# Fitting a minibinder to cyclic pyranopterin monophosphate synthase

The site on this bacterial enzyme, cyclic pyranopterin monophosphate synthase, posed a problem of mixed chemistry. A helix displayed isoleucine and methionine among charged side chains, and beside it ran a strand rich in polar groups. Covering hydrophobic surface is generally favorable, but polar groups that lose their water need new partners.

Target sequence: MSIQSDDQPEKSTHLTHLDDHGNIHMVDVTDRPETVREAIAHGRVRMQAATLKLIENNQIAKGSVLEVAKIAGIMAAKQTPQIIPLCHPLPMTHIDLQFTIDSAAGLIFIEGRTRTNYKTGVDVEALTAVTVAALTIYDMCKGVDTTITLEQAYIAEKSGGKSGTVRFHPN

Starting minibinder, 72 residues: MTVEELVKMQRGMVQDYYDDFKPYLKSWSKEIKEILVEILKIYIGRIVPGNSLDARALRKELLENFRAKVFQ

Predicted structure:
């Protein structure tokens, strides 16, 4: 995955959340212009094919697993600065979660999209949404499947910073 | 910030959640919609704190309006 970021100094070899004295700080964005910023995150949940069949047929107790996961992920994205301590609060203007089931592979794929018009990016919010949605799927299904794993969470695309649109492929 | 400005902001925050979930409501069951409303009740308690009559009235108004939109 590329670590290219609009928010980092060009030649810095230090973590952006450390000041000149080595103390933790939030990155100062006061003088940055507001721009439209978007991010796409991906993740996946591995489970037994039989468990996926139960999800597809709406046979897990408490209703639809994926709809509850979507609620949880969207709410978590909006709460990201309360979870990730050095993340700036921002006015997220769009959040969406989509799920794709591959029963033969034993996978649920999760895609999260976030958008803001602000001074910093929305990639952490997209990852938060995907991760919490995956955790919710685990929590709702763990009673019927002890093998569930949360796999590969990454930023697939982000845009709207100095670099324009940047795409990532984890391989 | 004035009280009126704060209340307008709080109403907008709840409206933002409705807008995020609106595309899915048509296809969601009554049971899932009830879960959403219960989760938003918790959120409303966080953004409108305190035990004054005005705070309690605003939380009730926000929740009732949200619920009405979800089930319309």
């Amino acid at each position: 995955m590329s670590i290219q970021s609009d928010d980092q100094p060009e030649k810095s070899t230090h973590l952006t959340h450390l000041d000149d004295h080595g103390n933790i700080h939030m990155v100062d964005v006061t003088d940055r212009p507001e721009t439209v910023r978007e991010a796409i995150a991906h993740g996946r949940v591995r489970m037994q094919a039989a468990t996926l069949k139960l999800i597809e047929n709406n046979q897990i107790a408490k209703g639809s697993v994926l709809e509850v996961a979507k609620i949880a992920g969207i709410m978590a994205a909006k709460q990201t600065p309360q979870i990730i301590p050095l993340c700036h609060p921002l006015p997220m203007t769009h959040i969406d979660l989509q799920f794709t089931i591959d029963s033969a592979a034993g996978l649920i794929f999760i895609e999260g999209r976030t958008r803001t018009n602000y001074k910093t990016g929305v990639d952490v919010e997209a990852l938060t949404a995907v991760t919490v949605a995956a955790l919710t799927i685990y929590d709702m299904c763990k009673g019927v499947d002890t093998t569930i794993t949360l796999e590969q969470a990454y930023i697939a695309e982000k845009s709207g910073g100095k670099s324009g649109t940047v795409r990532f492929h984890p391989n | 910030m004035t009280v009126e400005e704060l209340v307008k902001m709080q109403r907008g925050m709840v409206q933002d959640y409705y807008d995020d979930f609106k595309p899915y409501l048509k296809s969601w069951s009554k049971e899932i919609k009830e879960i959403l409303v219960e989760i938003l009740k918790i959120y409303i308690g966080r953004i409108v704190p305190g035990n004054s009559l005005d705070a309690r009235a605003l939380r009730k108004e926000l929740l009732e309006n949200f619920r009405a939109k979800v089930f319309q």

All structures and effects on binding here came from computation, not measurement. Each trial edited the running best, initially the starting design.

## Trial 1: F21I

F21, in the binder's first helix, lay against target I71, I74 and M75. If I had to sum up the prediction for F21I in a word, it'd be worse. The variant had no reliable placement. Isoleucine is also hydrophobic, but probably could not cover the patch as the ring had.

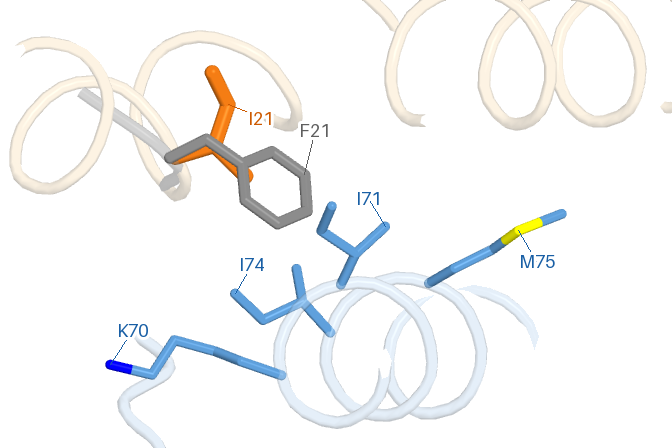
F21I near target I71, I74 and M75, with the old side chain gray, the new one orange and target residues blue. In every panel, a dashed line is a polar contact in that particular model; the text counts only contacts that most of the models share.

## Trial 2: D20L and Y24W

Binder D20 formed a salt bridge with target K78, while binder Y24 touched target K70 and I74 and hydrogen-bonded to D96. Against the target, D20L with Y24W made for a worse predicted binder. Its position was uncertain, although losing either the charge or the hydroxyl could have hurt.

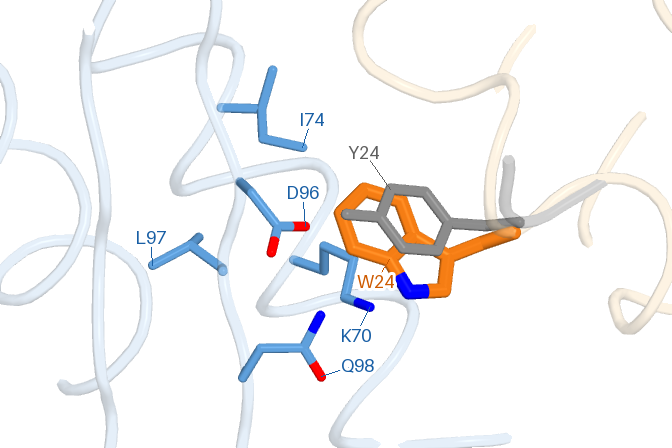
Y24W, overlaid on the earlier design's pose, near target K70, I74 and D96.

## Trial 3: F21I and Y24W

The binder's F21 and Y24 rings both met target I74. Together, F21I and Y24W weakened predicted binding. No dependable contacts emerged, and the larger ring at 24 evidently did not compensate for the smaller side chain at 21.

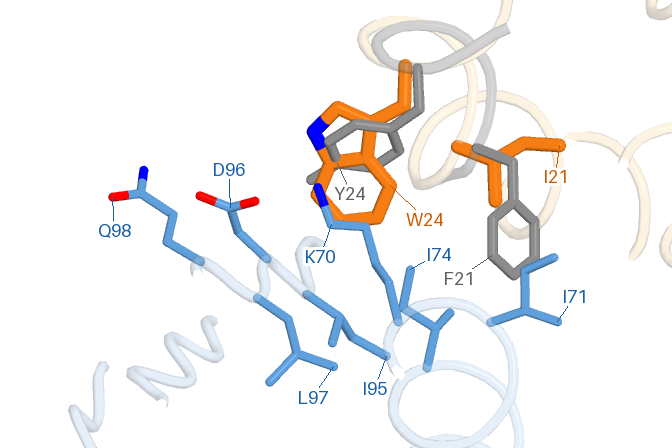
Y24W and F21I near target K70, I71, I74 and D96.

## Trial 4: W28M

W28, in the binder's loop, rested on target E67 and I71. The W28M variant was predicted to engage the target less strongly than the running best did. Its orientation was unresolved, but flexible methionine may have been a poor substitute for a broad, rigid indole.

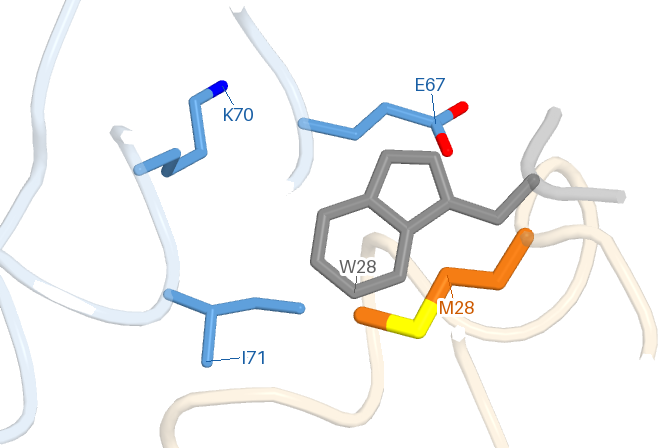
W28M near target E67, K70 and I71.

## Trial 5: Y24H

Binder Y24 reached from K70 and I74 on the target helix to D96 on the strand. In a word, the prediction for Y24H was worse. The model could not place it securely. Histidine can form hydrogen bonds, but perhaps lacked tyrosine's reach.

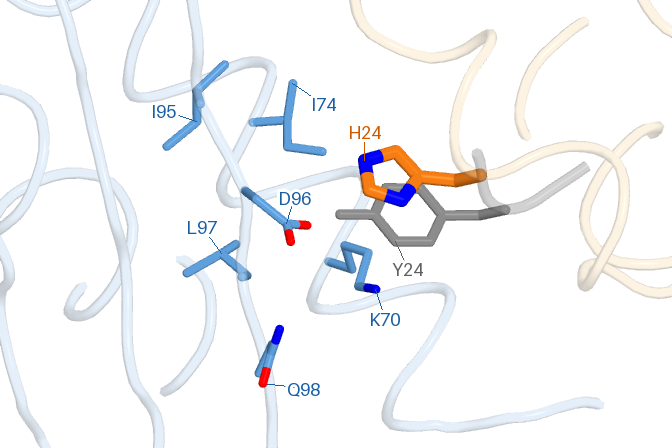
Y24H near target K70, I74, D96 and Q98.

## Trial 6: Y17W and Y24F

Binder Y17 contacted target M75 and K78, and binder Y24 bonded to target D96. Y17W with Y24F made for a worse binder in the model. One edit enlarged a ring and the other removed a hydroxyl, and without a trustworthy structure neither could be singled out.

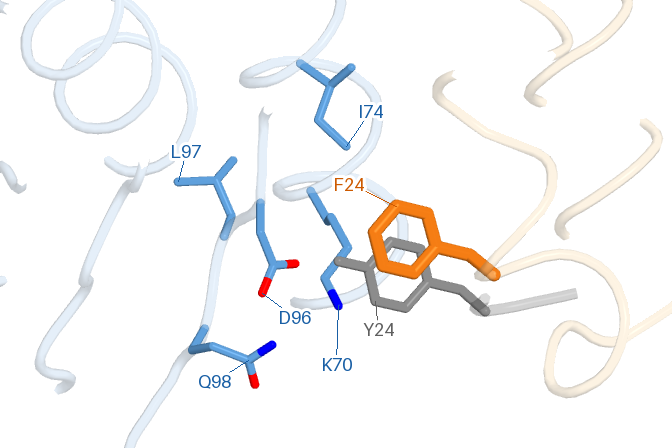
Y24F near target K70, I74 and D96.

## Trial 7: Y24R and Y43Q

Binder Y24 lay against target K70 and I74, while Y43, in the binder's second helix, touched target M75. Y24R with Y43Q weakened computed binding. The arrangement was uncertain. Arginine could in principle pair with target D96, but lost aromatic surface or repulsion from K70 may have mattered more.

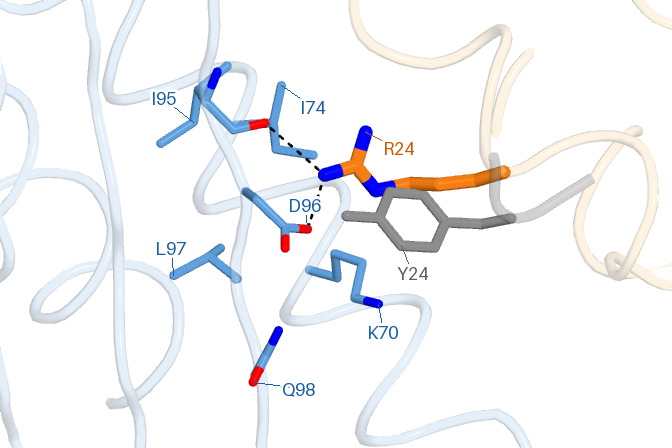
Y24R near target K70, D96 and Q98.

## Trial 8: D16N and I32K

Binder D16 grazed target K78, and binder I32 leaned on target E67. The variant with D16N and I32K was expected to engage the target less strongly than the running best did. With no settled placement, nothing showed that the new lysine had paired with target E67.

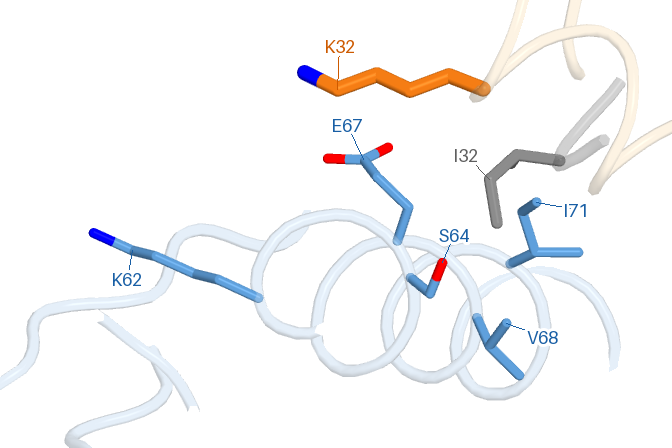
I32K near target K62, E67 and V68.

## Trial 9: F21I and R46Q

Binder F21 covered the target's hydrophobic patch, whereas binder R46 only brushed target Q79. My one-word summary of the prediction for F21I with R46Q would be worse. New contacts could not be assigned. Since F21I had been unfavorable alone, this said little about R46Q.

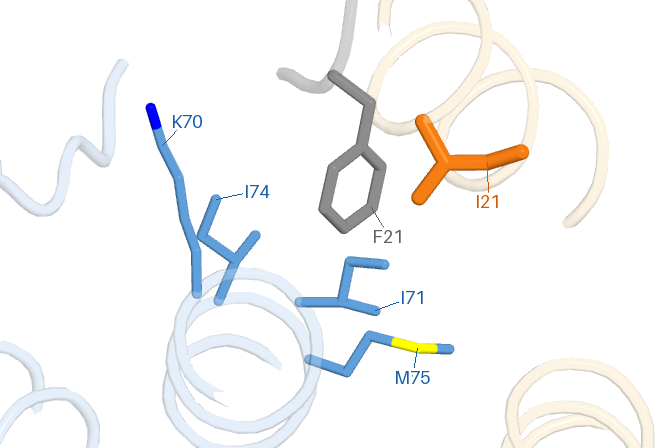
F21I near target K70, I71, I74 and M75.

## Trial 10: Y17T

Binder Y17 set a bulky ring against target M75 and K78. Against the target, Y17T made for a far better predicted binder, and it became the running best.

Threonine kept both contacts, and the gains appeared elsewhere. Binder D20 now hydrogen-bonded to the backbone of target I95, and binder Y24 to target K70 and Q98. The tyrosine had probably been too large, keeping the first helix from settling against the strand. An edit can act through its neighbors while its own partners stay the same.

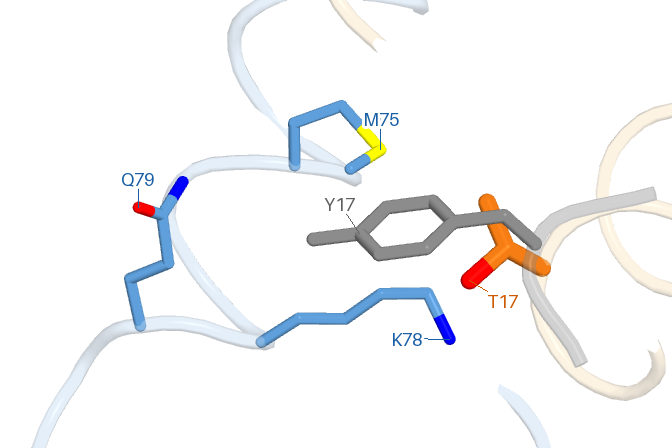
Y17T near target M75, K78 and Q79.

## Trial 11: T17Y and Y43L

Binder T17 and Y43 both touched target M75 and K78, with Y43 also reaching target Q79. T17Y with Y43L greatly weakened predicted binding. The complex lost its well-defined arrangement. Reversing Y17T could have explained this alone, so the leucine's effect remained unknown.

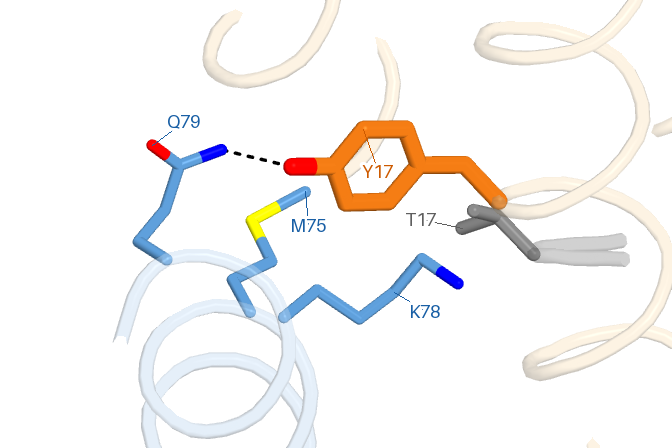
T17Y near target M75, K78 and Q79.

## Trial 12: T17V

Binder T17 offered target M75 and K78 a small, branched side chain. The T17V variant was predicted to engage the target about as strongly as the running best did, and threonine stayed.

Valine kept the same partners, although binder L40 lost contact with target M75 and binder Y43 with target K78. Valine has threonine's shape without its hydroxyl, which suggested that size mattered more than polarity here.

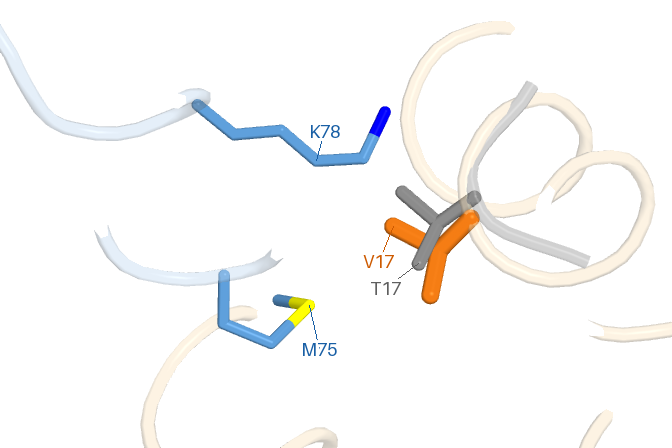
T17V near target M75 and K78.

## Trial 13: L40F and R46N

In the binder's second helix, L40 touched target M75, and R46 by now hydrogen-bonded to target Q79. If I had to sum up the prediction for L40F with R46N in a word, it'd be better. Both edits were carried forward.

F40 only skimmed target M75, while N46 hydrogen-bonded to target Q79 and Q82 and lay against the latter. Binder T17 gained a hydrogen bond to target K78, and binder D20 to target H94. A short amide plausibly suited the glutamines, but neither edit was tested alone.

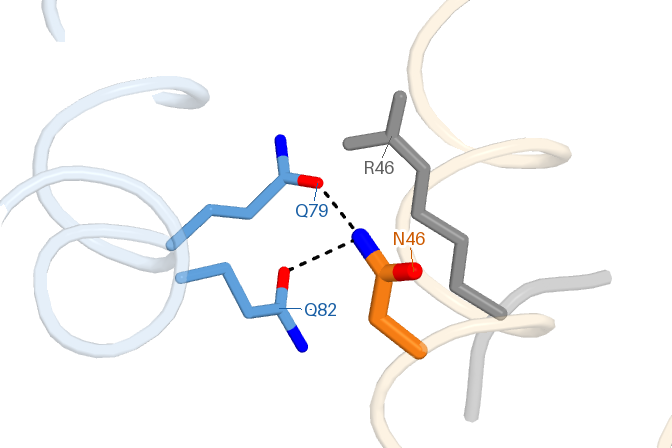
R46N near target Q79 and Q82.

## Trial 14: F40L and Y43T

Binder F40 hardly met target M75, whereas binder Y43 spanned target M75, K78 and Q79. F40L with Y43T made for a far worse modelled binder.

L40 remained marginal, T43 reached only target M75, and binder N46 lost its bond to target Q79 and its packing against Q82. Losing the tyrosine's reach was the likelier cause, though the edits were not separated.

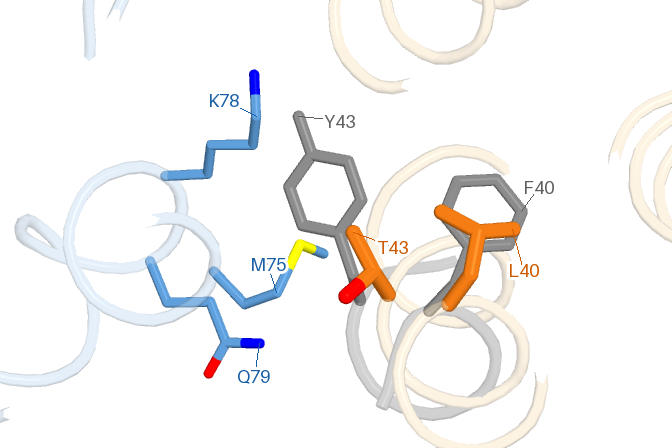
Y43T and F40L near target M75, K78 and Q79.

## Trial 15: D16A and I39Q

Binder D16 sat at the fringe of target K78, M92 and T93, and binder I39 contacted target I71 and M75. D16A with I39Q improved predicted binding, and both joined the running best.

A16 stayed peripheral, Q39 kept only target I71, and binder I35 gained contact with I71. Removing a poorly paired charge may have helped, or the second helix may have seated better. The contacts did not settle which.

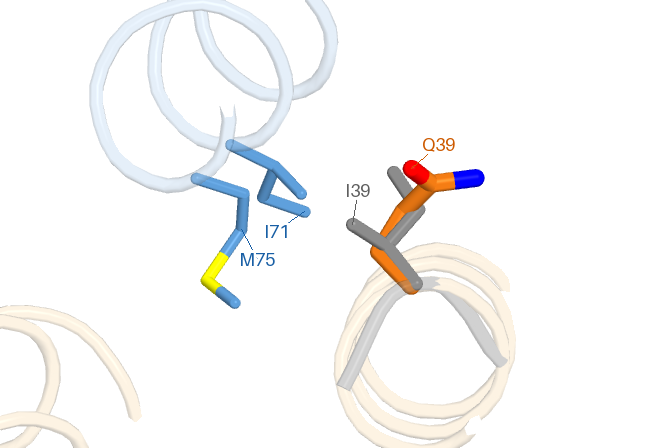
I39Q near target I71 and M75.

## Trial 16: D20E and F40K

Binder D20 linked target K78 to the backbone of target I95, while binder F40 lay at the edge of target M75. The variant with D20E and F40K was predicted to engage the target far less strongly than the running best did.

E20 kept the salt bridge but lost the backbone hydrogen bond, and K40 made little contact. Binder T17 lost its packing against target M75 and its bond to K78. Glutamate's extra methylene probably spoiled the geometry, although the added positive charge could also have contributed.

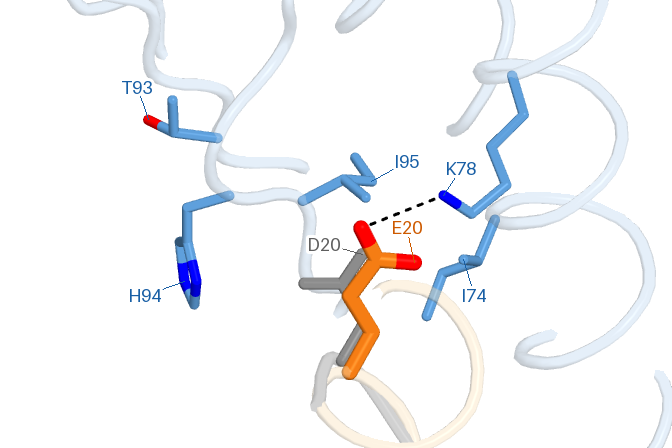
D20E near target K78, H94 and I95.

## Trial 17: F40E

Binder F40 made only glancing contact with target M75. In a word, the prediction for F40E was neutral, and phenylalanine stayed.

E40 was similarly peripheral. Binder F21 gained contact with target K70, and binder T17 lost its hydrogen bond to target K78. Neither that bond nor the ring at 40 seemed essential.

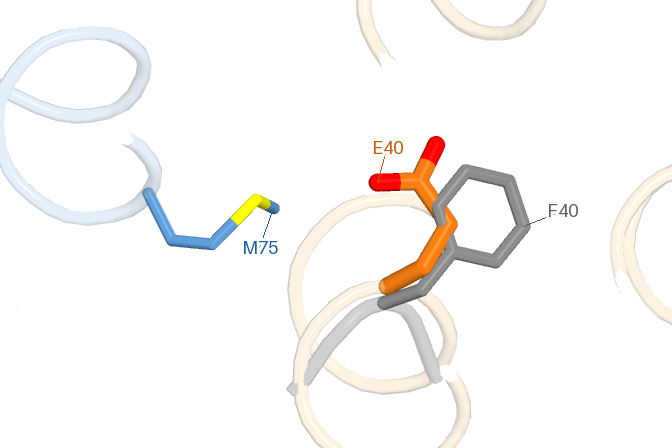
F40E near target M75.

## Trial 18: Y24F and L36M

Binder Y24 hydrogen-bonded to target K70, D96 and Q98, and binder L36 rested on target I71. Against the target, Y24F with L36M made for a far worse predicted binder.

F24 still touched target K70 but made none of those bonds. M36 kept target I71, while binder I35 lost it. The missing hydroxyl was the likeliest explanation, though methionine may also have disturbed the packing.

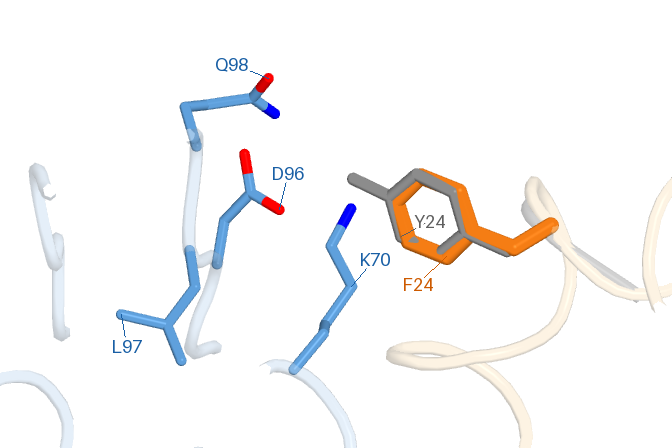
Y24F near target K70, D96 and Q98.

## The design with D16A, Y17T, I39Q, L40F and R46N

The overall best came from trial 15. It was predicted to bind far better than the starting design, with a confidently modelled interface.

Final sequence: MTVEELVKMQRGMVQATYDDFKPYLKSWSKEIKEILVEQFKIYIGNIVPGNSLDARALRKELLENFRAKVFQ

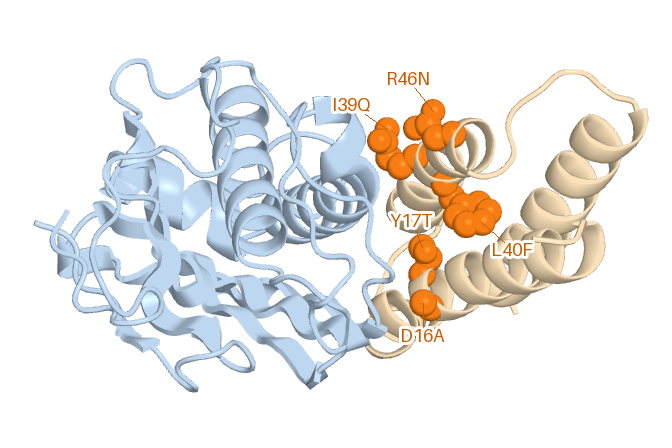
The whole final complex, with the target pale blue, the binder pale orange and side chains that differ from the start as orange spheres.

## What this target wants from a binder

On the binder's first helix, the predictions favored a small, branched residue at 17, threonine or valine, against target M75 and K78. They favored aspartate at 20 to link target K78 with the I95 backbone, phenylalanine at 21 over target I71, I74 and M75, and tyrosine at 24 to bond with target K70, D96 and Q98.

In the loop, they preferred tryptophan at 28 against target E67 and I71. On the second helix, the best design placed I32 against target E67 and gathered I35, L36 and Q39 around target I71. Tyrosine at 43 spanned target M75, K78 and Q79, and asparagine at 46 bonded to Q79, although the evidence for both came from paired edits. Binder positions 16 and 40 were peripheral.

The predictions argued against a bulky ring at binder position 17 and against the smaller replacements tried at 21, 24 and 28. Less directly, they disfavored lengthening D20, removing the Y24 hydroxyl or shortening Y43. Overall, they favored aromatic cover for the target helix, with polar groups of just the length to meet the neighboring strand.